Interviewer: An arginine on a loop of the target, a carboxypeptidase regulatory-like domain-containing protein from Lacipirellulaceae, meets the first helix of an 86-residue minibinder.

The target is MAVLCLACTLAVGCGFGSSNTARVTGTVTIGGKPIPDDASALITISPASGGEVKPATAPINSGKYEAPNAPTGPVNVTFQITRPVGPKQFSERTGQEYQKQKDLVPSQRSTGIAATITGENPTLDFDL

The starting binder is NLISKEEADELEDEYMSGMFEKVRNPEKVTIEEAKKALEELDILEEEFKRIEDPELRKKKLRKVSEMRRLIESVLEKKEAEAAASQ

Computed backbone of the complex, before any changes:
Amino acid sequence: MAVLCLACTLAVGCGFGSSNTARVTGTVTIGGKPIPDDASALITISPASGGEVKPATAPINSGKYEAPNAPTGPVNVTFQITRPVGPKQFSERTGQEYQKQKDLVPSQRSTGIAATITGENPTLDFDL
Amino acid sequence: NLISKEEADELEDEYMSGMFEKVRNPEKVTIEEAKKALEELDILEEEFKRIEDPELRKKKLRKVSEMRRLIESVLEKKEAEAAASQ
């Protein structure tokens, strides 16, 4: 009696990100130019539909970002990019020093950019 | 009282400019600093609800929500690390 061994086929079956997330990387520029070195920059990737899938947020360092658990499918991508202008001031409200900030995100991009995330490790580049 | 764009921009700078450093360097943030940041975001949110221009109000409230999410994530991680070390 030949017993067909099923164990030979059990080594197959990679667990992809079977959830609604992906590792997204890419670059961000403003008007085709690098983000200034003194700017603070964040990218947020949110599901376009309301749902329980969590948004992913990452810093943008030297124009590059990695969002390891971004939602897949239709998304809205928002940016918070500011640079300090003017002298350091003291806030009595917060008890901390601060500087006035200049928003570098063009107004037409301020509500976000629609995109679709597919695949396991997509690259998405943005020019704001 | 409603607040103007200029007042809203100043409040944003006062409350949020230092929070970017916290979210970029979460390893340097204490639990107390994260909790204080969340309290400050609550205050800022109430101020932003009084923004006169509805489109600006929506934009500013979204920025608060995004920053709150980041600070909450930092706090949750720090609290889990503290609990695991006991």

How do they fit together?

Designer: Binder helix 1 lies against that arginine, R93, and the target's Y98 and Q101, while helix 3 crosses target strands bearing T44, T78 and Q80. All structures and outcomes here are computed, not measured. Each round mutates the parent sequence, the best binder so far, and is compared with it.

Interviewer: The first round is D13M/Y15W, in helix 1. D13 touches the target's Y98, K100 and Q101, hydrogen-bonding to the Q101 backbone, and Y15 leans on R93 and T94. What happens?

Designer: Predicted binding is reduced, so the parent sequence stays. Both replacements keep their neighbours, but methionine's side chain cannot make that hydrogen bond. The loss may matter, though either mutation could be responsible.

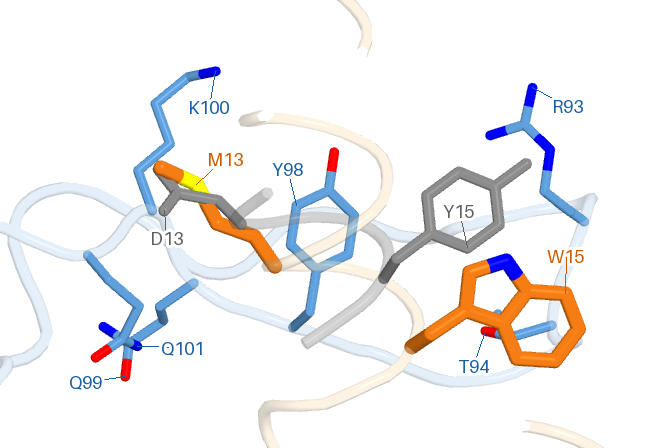
D13M/Y15W near target R93, T94, Y98 and Q101, with old side chains gray, new ones orange and target residues blue. In every panel, a dashed line is a polar contact in that particular model; the description keeps to bonds found in a majority of the models.

Interviewer: Binder E14, also in helix 1, forms a salt bridge with target R93, hydrogen-bonds to S91 and touches Y98. What does E14K do?

Designer: It underperforms in silico and is dropped. Lysine touches only target T94, and R93 pairs with binder E47 instead. A positive charge probably sits poorly beside the arginine.

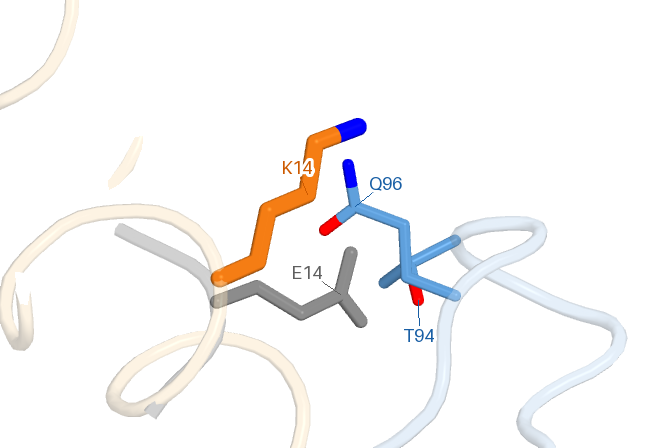
E14K near target T94 and Q96, with the old binder laid onto the new pose.

Interviewer: E14Y/E66T changes that glutamate and another in helix 3, where E66 rests on target T44 and hydrogen-bonds to T78 and Q80.

Designer: Predicted binding is greatly reduced. Y14 lies against the target's T94, Q96 and Y98, while T66 touches only T57. Both polar networks are disrupted, which plausibly explains why the pair is discarded.

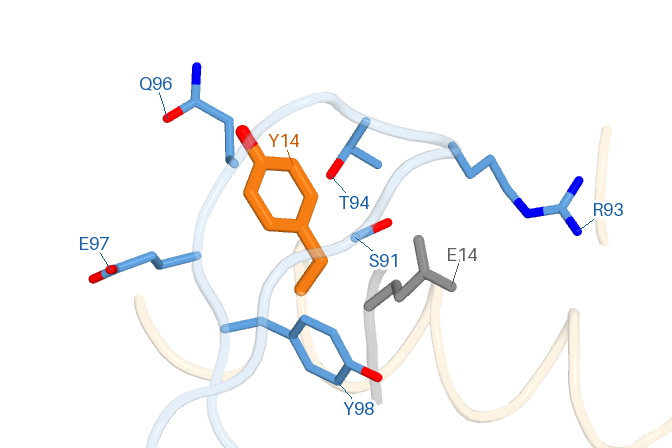
E14Y among target S91, R93, T94, Q96 and Y98.

Interviewer: And D13G/R62M? D13 has its hydrogen bond to target Q101, and R62, in helix 3, touches T78 and bonds to the S110 backbone.

Designer: The pair underperforms in silico and is left behind. Glycine only grazes the target, and methionine finds no lasting partner. Either lost hydrogen bond could contribute, as could glycine's tendency to loosen helices.

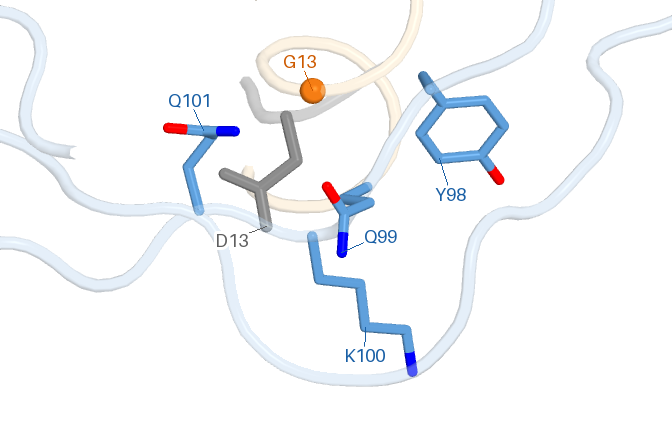
D13G beside target Y98, Q99, K100 and Q101.

Interviewer: E14W/Y15D replaces both the salt-bridging glutamate and the tyrosine against target R93 and T94. How does it fare?

Designer: Predicted binding is sharply reduced, and neither is kept. Tryptophan covers the target's S91, R93 and Y98 without the salt bridge or hydrogen bond, and D15 disengages. Bulk seems not to make up for those losses.

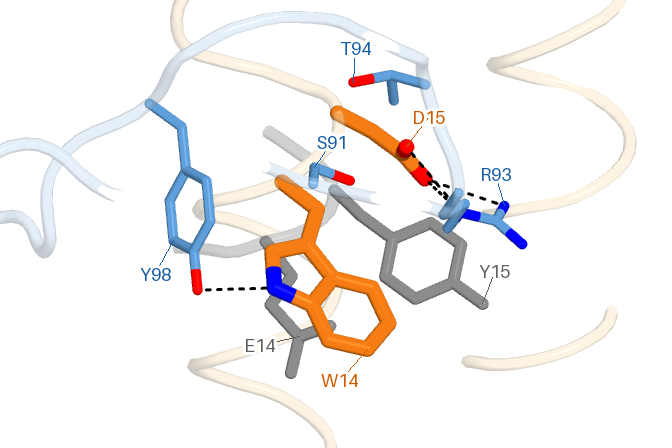
E14W/Y15D near target S91, R93, T94 and Y98.

Interviewer: E14D/E66K shortens the acid facing target R93 and reverses the charge of the residue bonded to T78 and Q80.

Designer: It underperforms badly in silico, so the parent sequence stands. D14 preserves the links to target S91 and R93, whereas K66 merely touches T44. Binder K59 also loses its salt bridge to target D103, and binder K63 its backbone bond to Q80. That suggests trouble in helix 3, although neither mutation is tested alone.

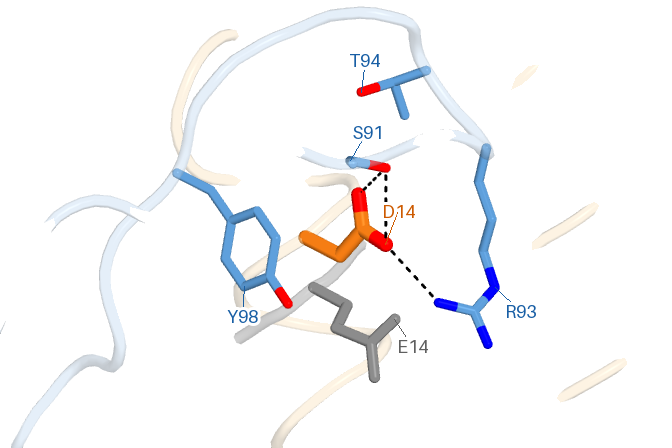
E14D beside target S91, R93, T94 and Y98.

Interviewer: What about E10P/E66W? E10, in helix 1, hydrogen-bonds to target Y98 and pairs with K100, and E66 bridges T78 and Q80.

Designer: Again predicted binding is heavily reduced, and both are rejected. Proline loses touch with the target and may distort the helix. Tryptophan retains only target T44, and the same K59 and K63 links on the binder disappear.

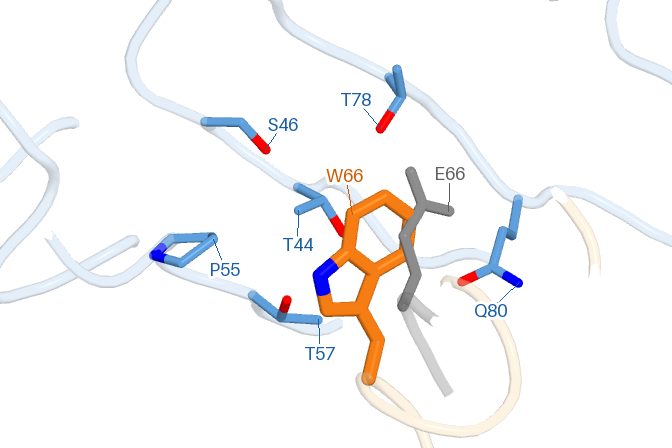
E66W near target T44, T57, T78 and Q80.

Interviewer: E66L changes only that bridge between target T78 and Q80. What does it show?

Designer: Leucine underperforms in silico and is not adopted. It touches the target's T44 and Q80, but its side chain cannot hydrogen-bond, and binder K63 again loses its bond to Q80. This polar patch appears to favor a carboxylate that can accept hydrogen bonds from both threonine and glutamine.

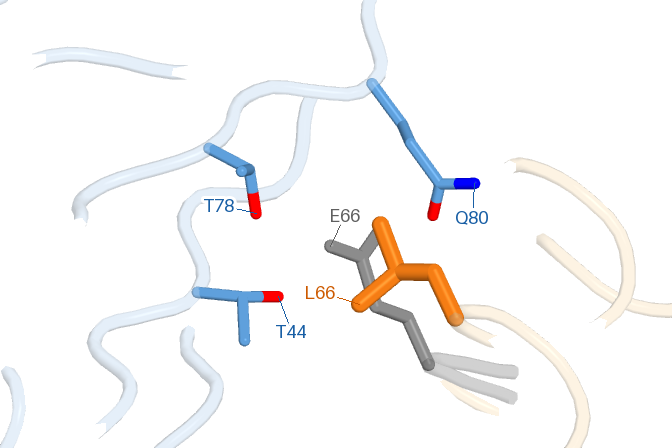
L66 from the E66L mutation beside target T44, T78 and Q80.

Interviewer: Binder S17, in helix 1, sits against target Q101. How about S17N?

Designer: Predicted binding is essentially unchanged, so serine stays. Asparagine touches target Y98 and hydrogen-bonds to the Q99 backbone, apparently an even trade.

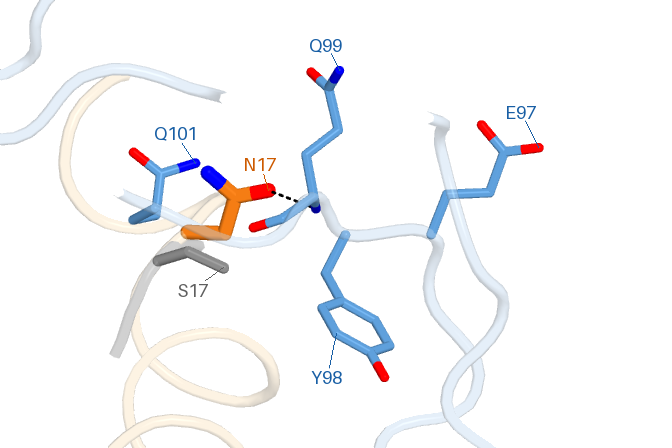
S17N near target Y98, Q99 and Q101.

Interviewer: E14N/K36E neutralizes the partner of target R93 and alters K36, in helix 2, which hydrogen-bonds to the T94 backbone.

Designer: The pair roughly ties the parent sequence in silico and does not replace it. N14 hydrogen-bonds to target T94, and E36 has no stable contact. Binder E7 now pairs with R93, and binder E10 bonds to S91. They may be compensating, so the salt bridge from position 14 is not indispensable.

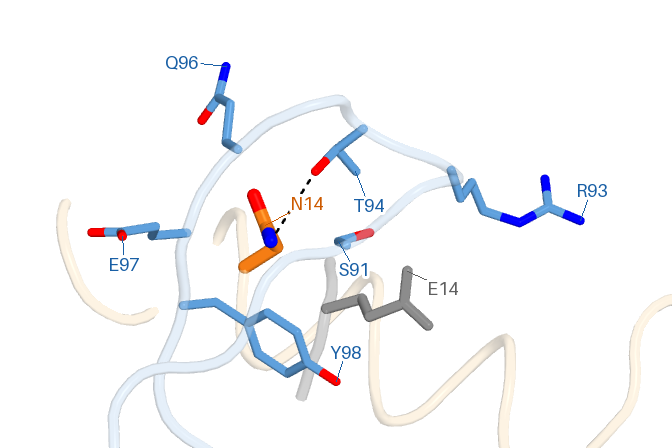
E14N among target S91, R93, T94 and Y98.

Interviewer: Y15Q removes the ring that leans on target R93 and T94. With what result?

Designer: Predicted binding is about unchanged, and tyrosine is retained. Glutamine touches the same residues, suggesting that an aromatic ring is optional here.

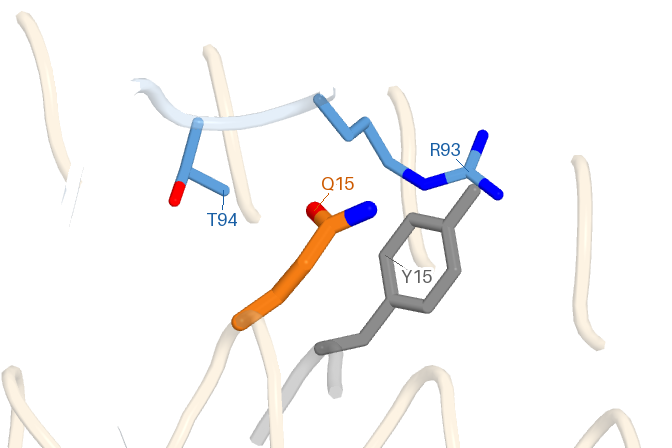
Y15Q beside target R93 and T94.

Interviewer: E14K/Y15K puts lysines in place of both the salt bridge to target R93 and the tyrosine beside it.

Designer: It underperforms by a wide margin in silico and is dropped. K14 touches the target's S91 and Y98, K15 has no settled partner, and binder L11 leaves R93. Repulsion from the arginine is a likely cause.

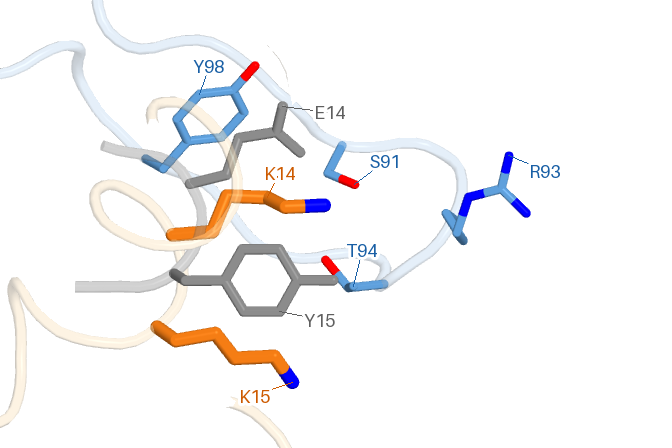
E14K/Y15K near target S91, R93, T94 and Y98.

Interviewer: Then Y15D/K22Q, both in helix 1. Y15 contacts target R93 and T94, while K22 just brushes Q96.

Designer: Predicted binding is reduced, so neither carries forward. D15 gains a salt bridge to target R93 but gives up T94, and Q22 drifts out of contact. The contacts don't settle the cause, but an added salt bridge does not guarantee a gain.

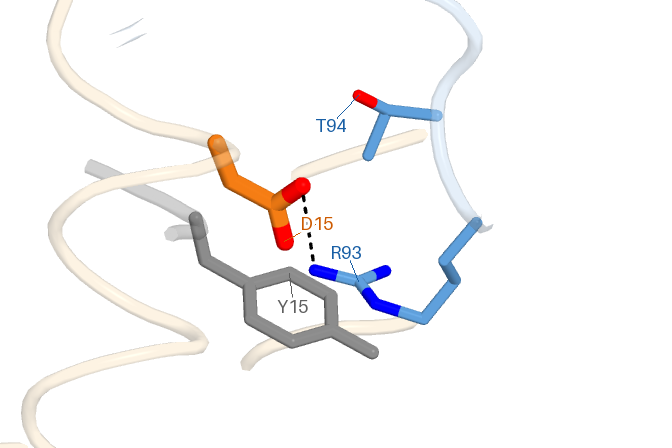
Y15D beside target R93 and T94.

Interviewer: S17R/E66L combines a change at the serine against target Q101 with leucine at the bridge between T78 and Q80.

Designer: Predicted binding is strongly reduced, more than with E66L alone, and the pair is discarded. R17 hydrogen-bonds to target S40, but L66 scarcely reaches T44 and binder K63 lets go of Q80. The long arginine may disturb how helix 3 sits.

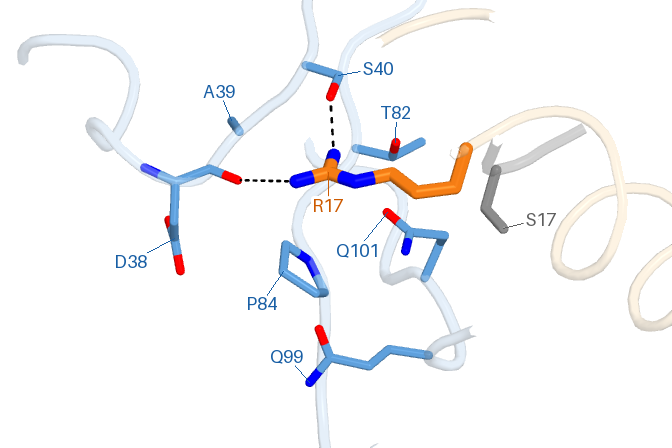
S17R near target S40, T82, Q99 and Q101.

Interviewer: What does D13H do, given that the aspartate touches the target's Y98, K100 and Q101 and bonds to the Q101 backbone?

Designer: It outperforms the parent sequence in silico and takes its place. Histidine keeps all those contacts, including the hydrogen bond that methionine and glycine lack, and binder L70 gains target A58. A polar ring may fill the spot better while still bonding. Binder K36 and E40 lose target T94, as they do in several other rounds, so those contacts look dispensable.

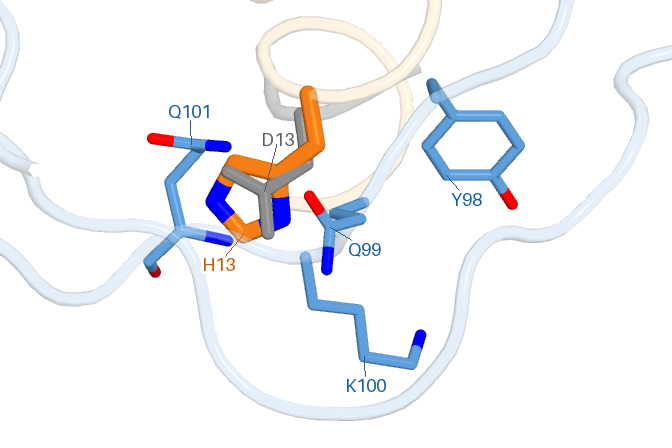
D13H beside target Y98, K100 and Q101.

Interviewer: With H13 in place, E14Y comes alone. The glutamate still engages the target's S91, R93 and Y98.

Designer: Predicted binding is greatly reduced, so E14 remains. The binder shifts, tyrosine lands on target T94 and Q96, and H13 loses its bond to Q101. Binder E7 and E10 pick up R93 and S91, as they do with asparagine, but the larger ring seems to displace helix 1.

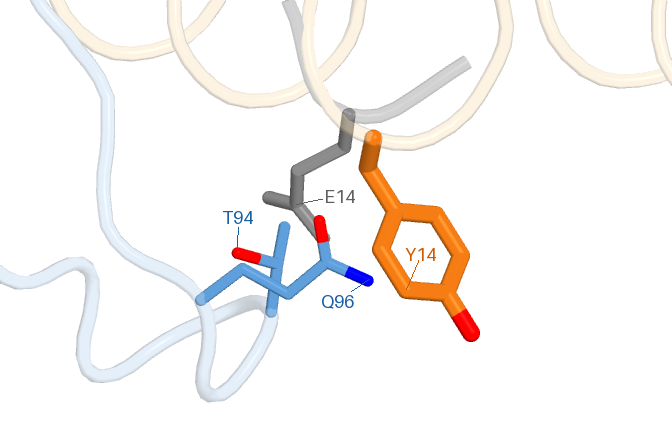
E14Y near target T94 and Q96, with the old binder laid onto the new pose.

Interviewer: And G18T/K59F? G18, in helix 1, has no regular target partner, and K59, in helix 3, now only skims the target's D103 and S110.

Designer: Predicted binding is improved, and both join the parent sequence. F59 rests on target S110, while T18 lightly meets Q96 and E97. Binder R24 also gains target S40, and binder M67 gains L42. Replacing glycine may steady the helix and the ring may fit more snugly, but their shares cannot be separated.

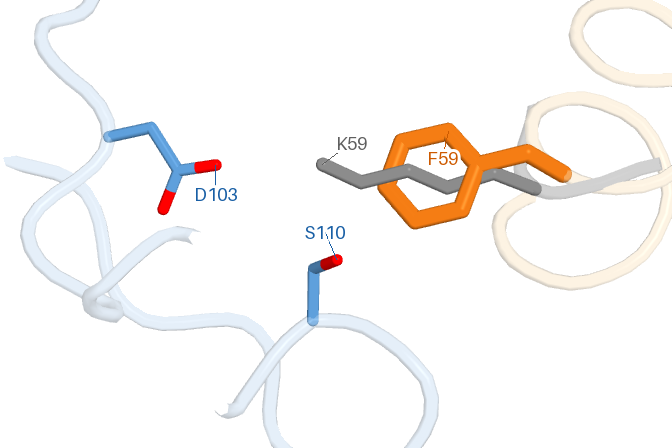
K59F near target D103 and S110.

Interviewer: F59Y/L70F alters that ring on target S110, along with L70 in helix 3, which touches the target's L42, T57 and A58.

Designer: This pair outperforms in silico and becomes the parent sequence. Y59 stays on S110, while F70 keeps L42 and T57 and trades A58 for the target's P59. A broad ring plausibly suits that leucine and proline surface, though the added hydroxyl of Y59 could also contribute.

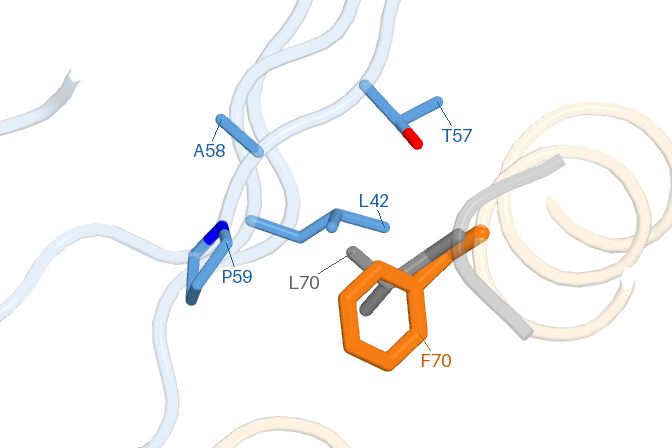
L70F against target L42, T57, A58 and P59.

Interviewer: Binder E10 at this point simply hydrogen-bonds to target Y98. What about E10Q?

Designer: Predicted binding is effectively unchanged, and glutamate stays. Glutamine makes the same bond, so the charge seems unnecessary in this setting.

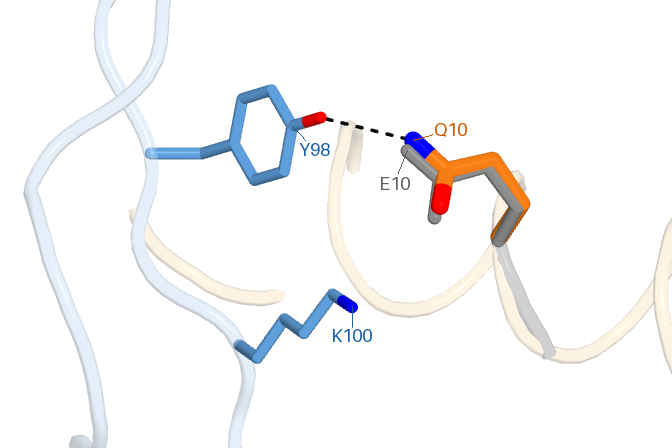
E10Q near target Y98 and K100.

Interviewer: Which design comes out best overall?

Designer: The one carrying D13H/G18T/K59Y/L70F. It far outperforms the start in silico, and its interface is predicted with confidence.

Its sequence is NLISKEEADELEHEYMSTMFEKVRNPEKVTIEEAKKALEELDILEEEFKRIEDPELRKYKLRKVSEMRRFIESVLEKKEAEAAASQ

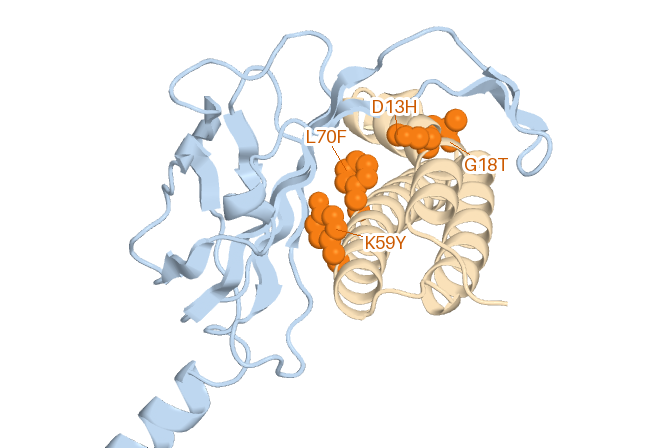
The whole final complex, with the target pale blue, the binder pale orange and side chains that differ from the start as orange spheres.

Interviewer: What does this target want from a binder?

Designer: The predictions favor hydrogen-bonding side chains at the polar sites, with rings added alongside. In binder helix 1, that means histidine at 13 for the target's Y98, K100 and Q101, and glutamate at 14 for S91 and R93. Glutamine is tolerated at 10 and 15, and asparagine at 17.

In helix 3, they favor glutamate at 66 for target T78 and Q80, backed by binder R62 and K63. Tyrosine at 59 against target S110, phenylalanine at 70 over the target's L42, T57 and P59, and threonine at 18 all belong to the best design, though each arrives through paired mutations.

The predictions argue against lysine or large aromatics at 14, and against giving up the hydrogen bonds at 66. With less certainty, since the evidence comes from pairs, they also disfavor charged residues at 15, arginine at 17, and proline or glycine at the contact positions of helix 1.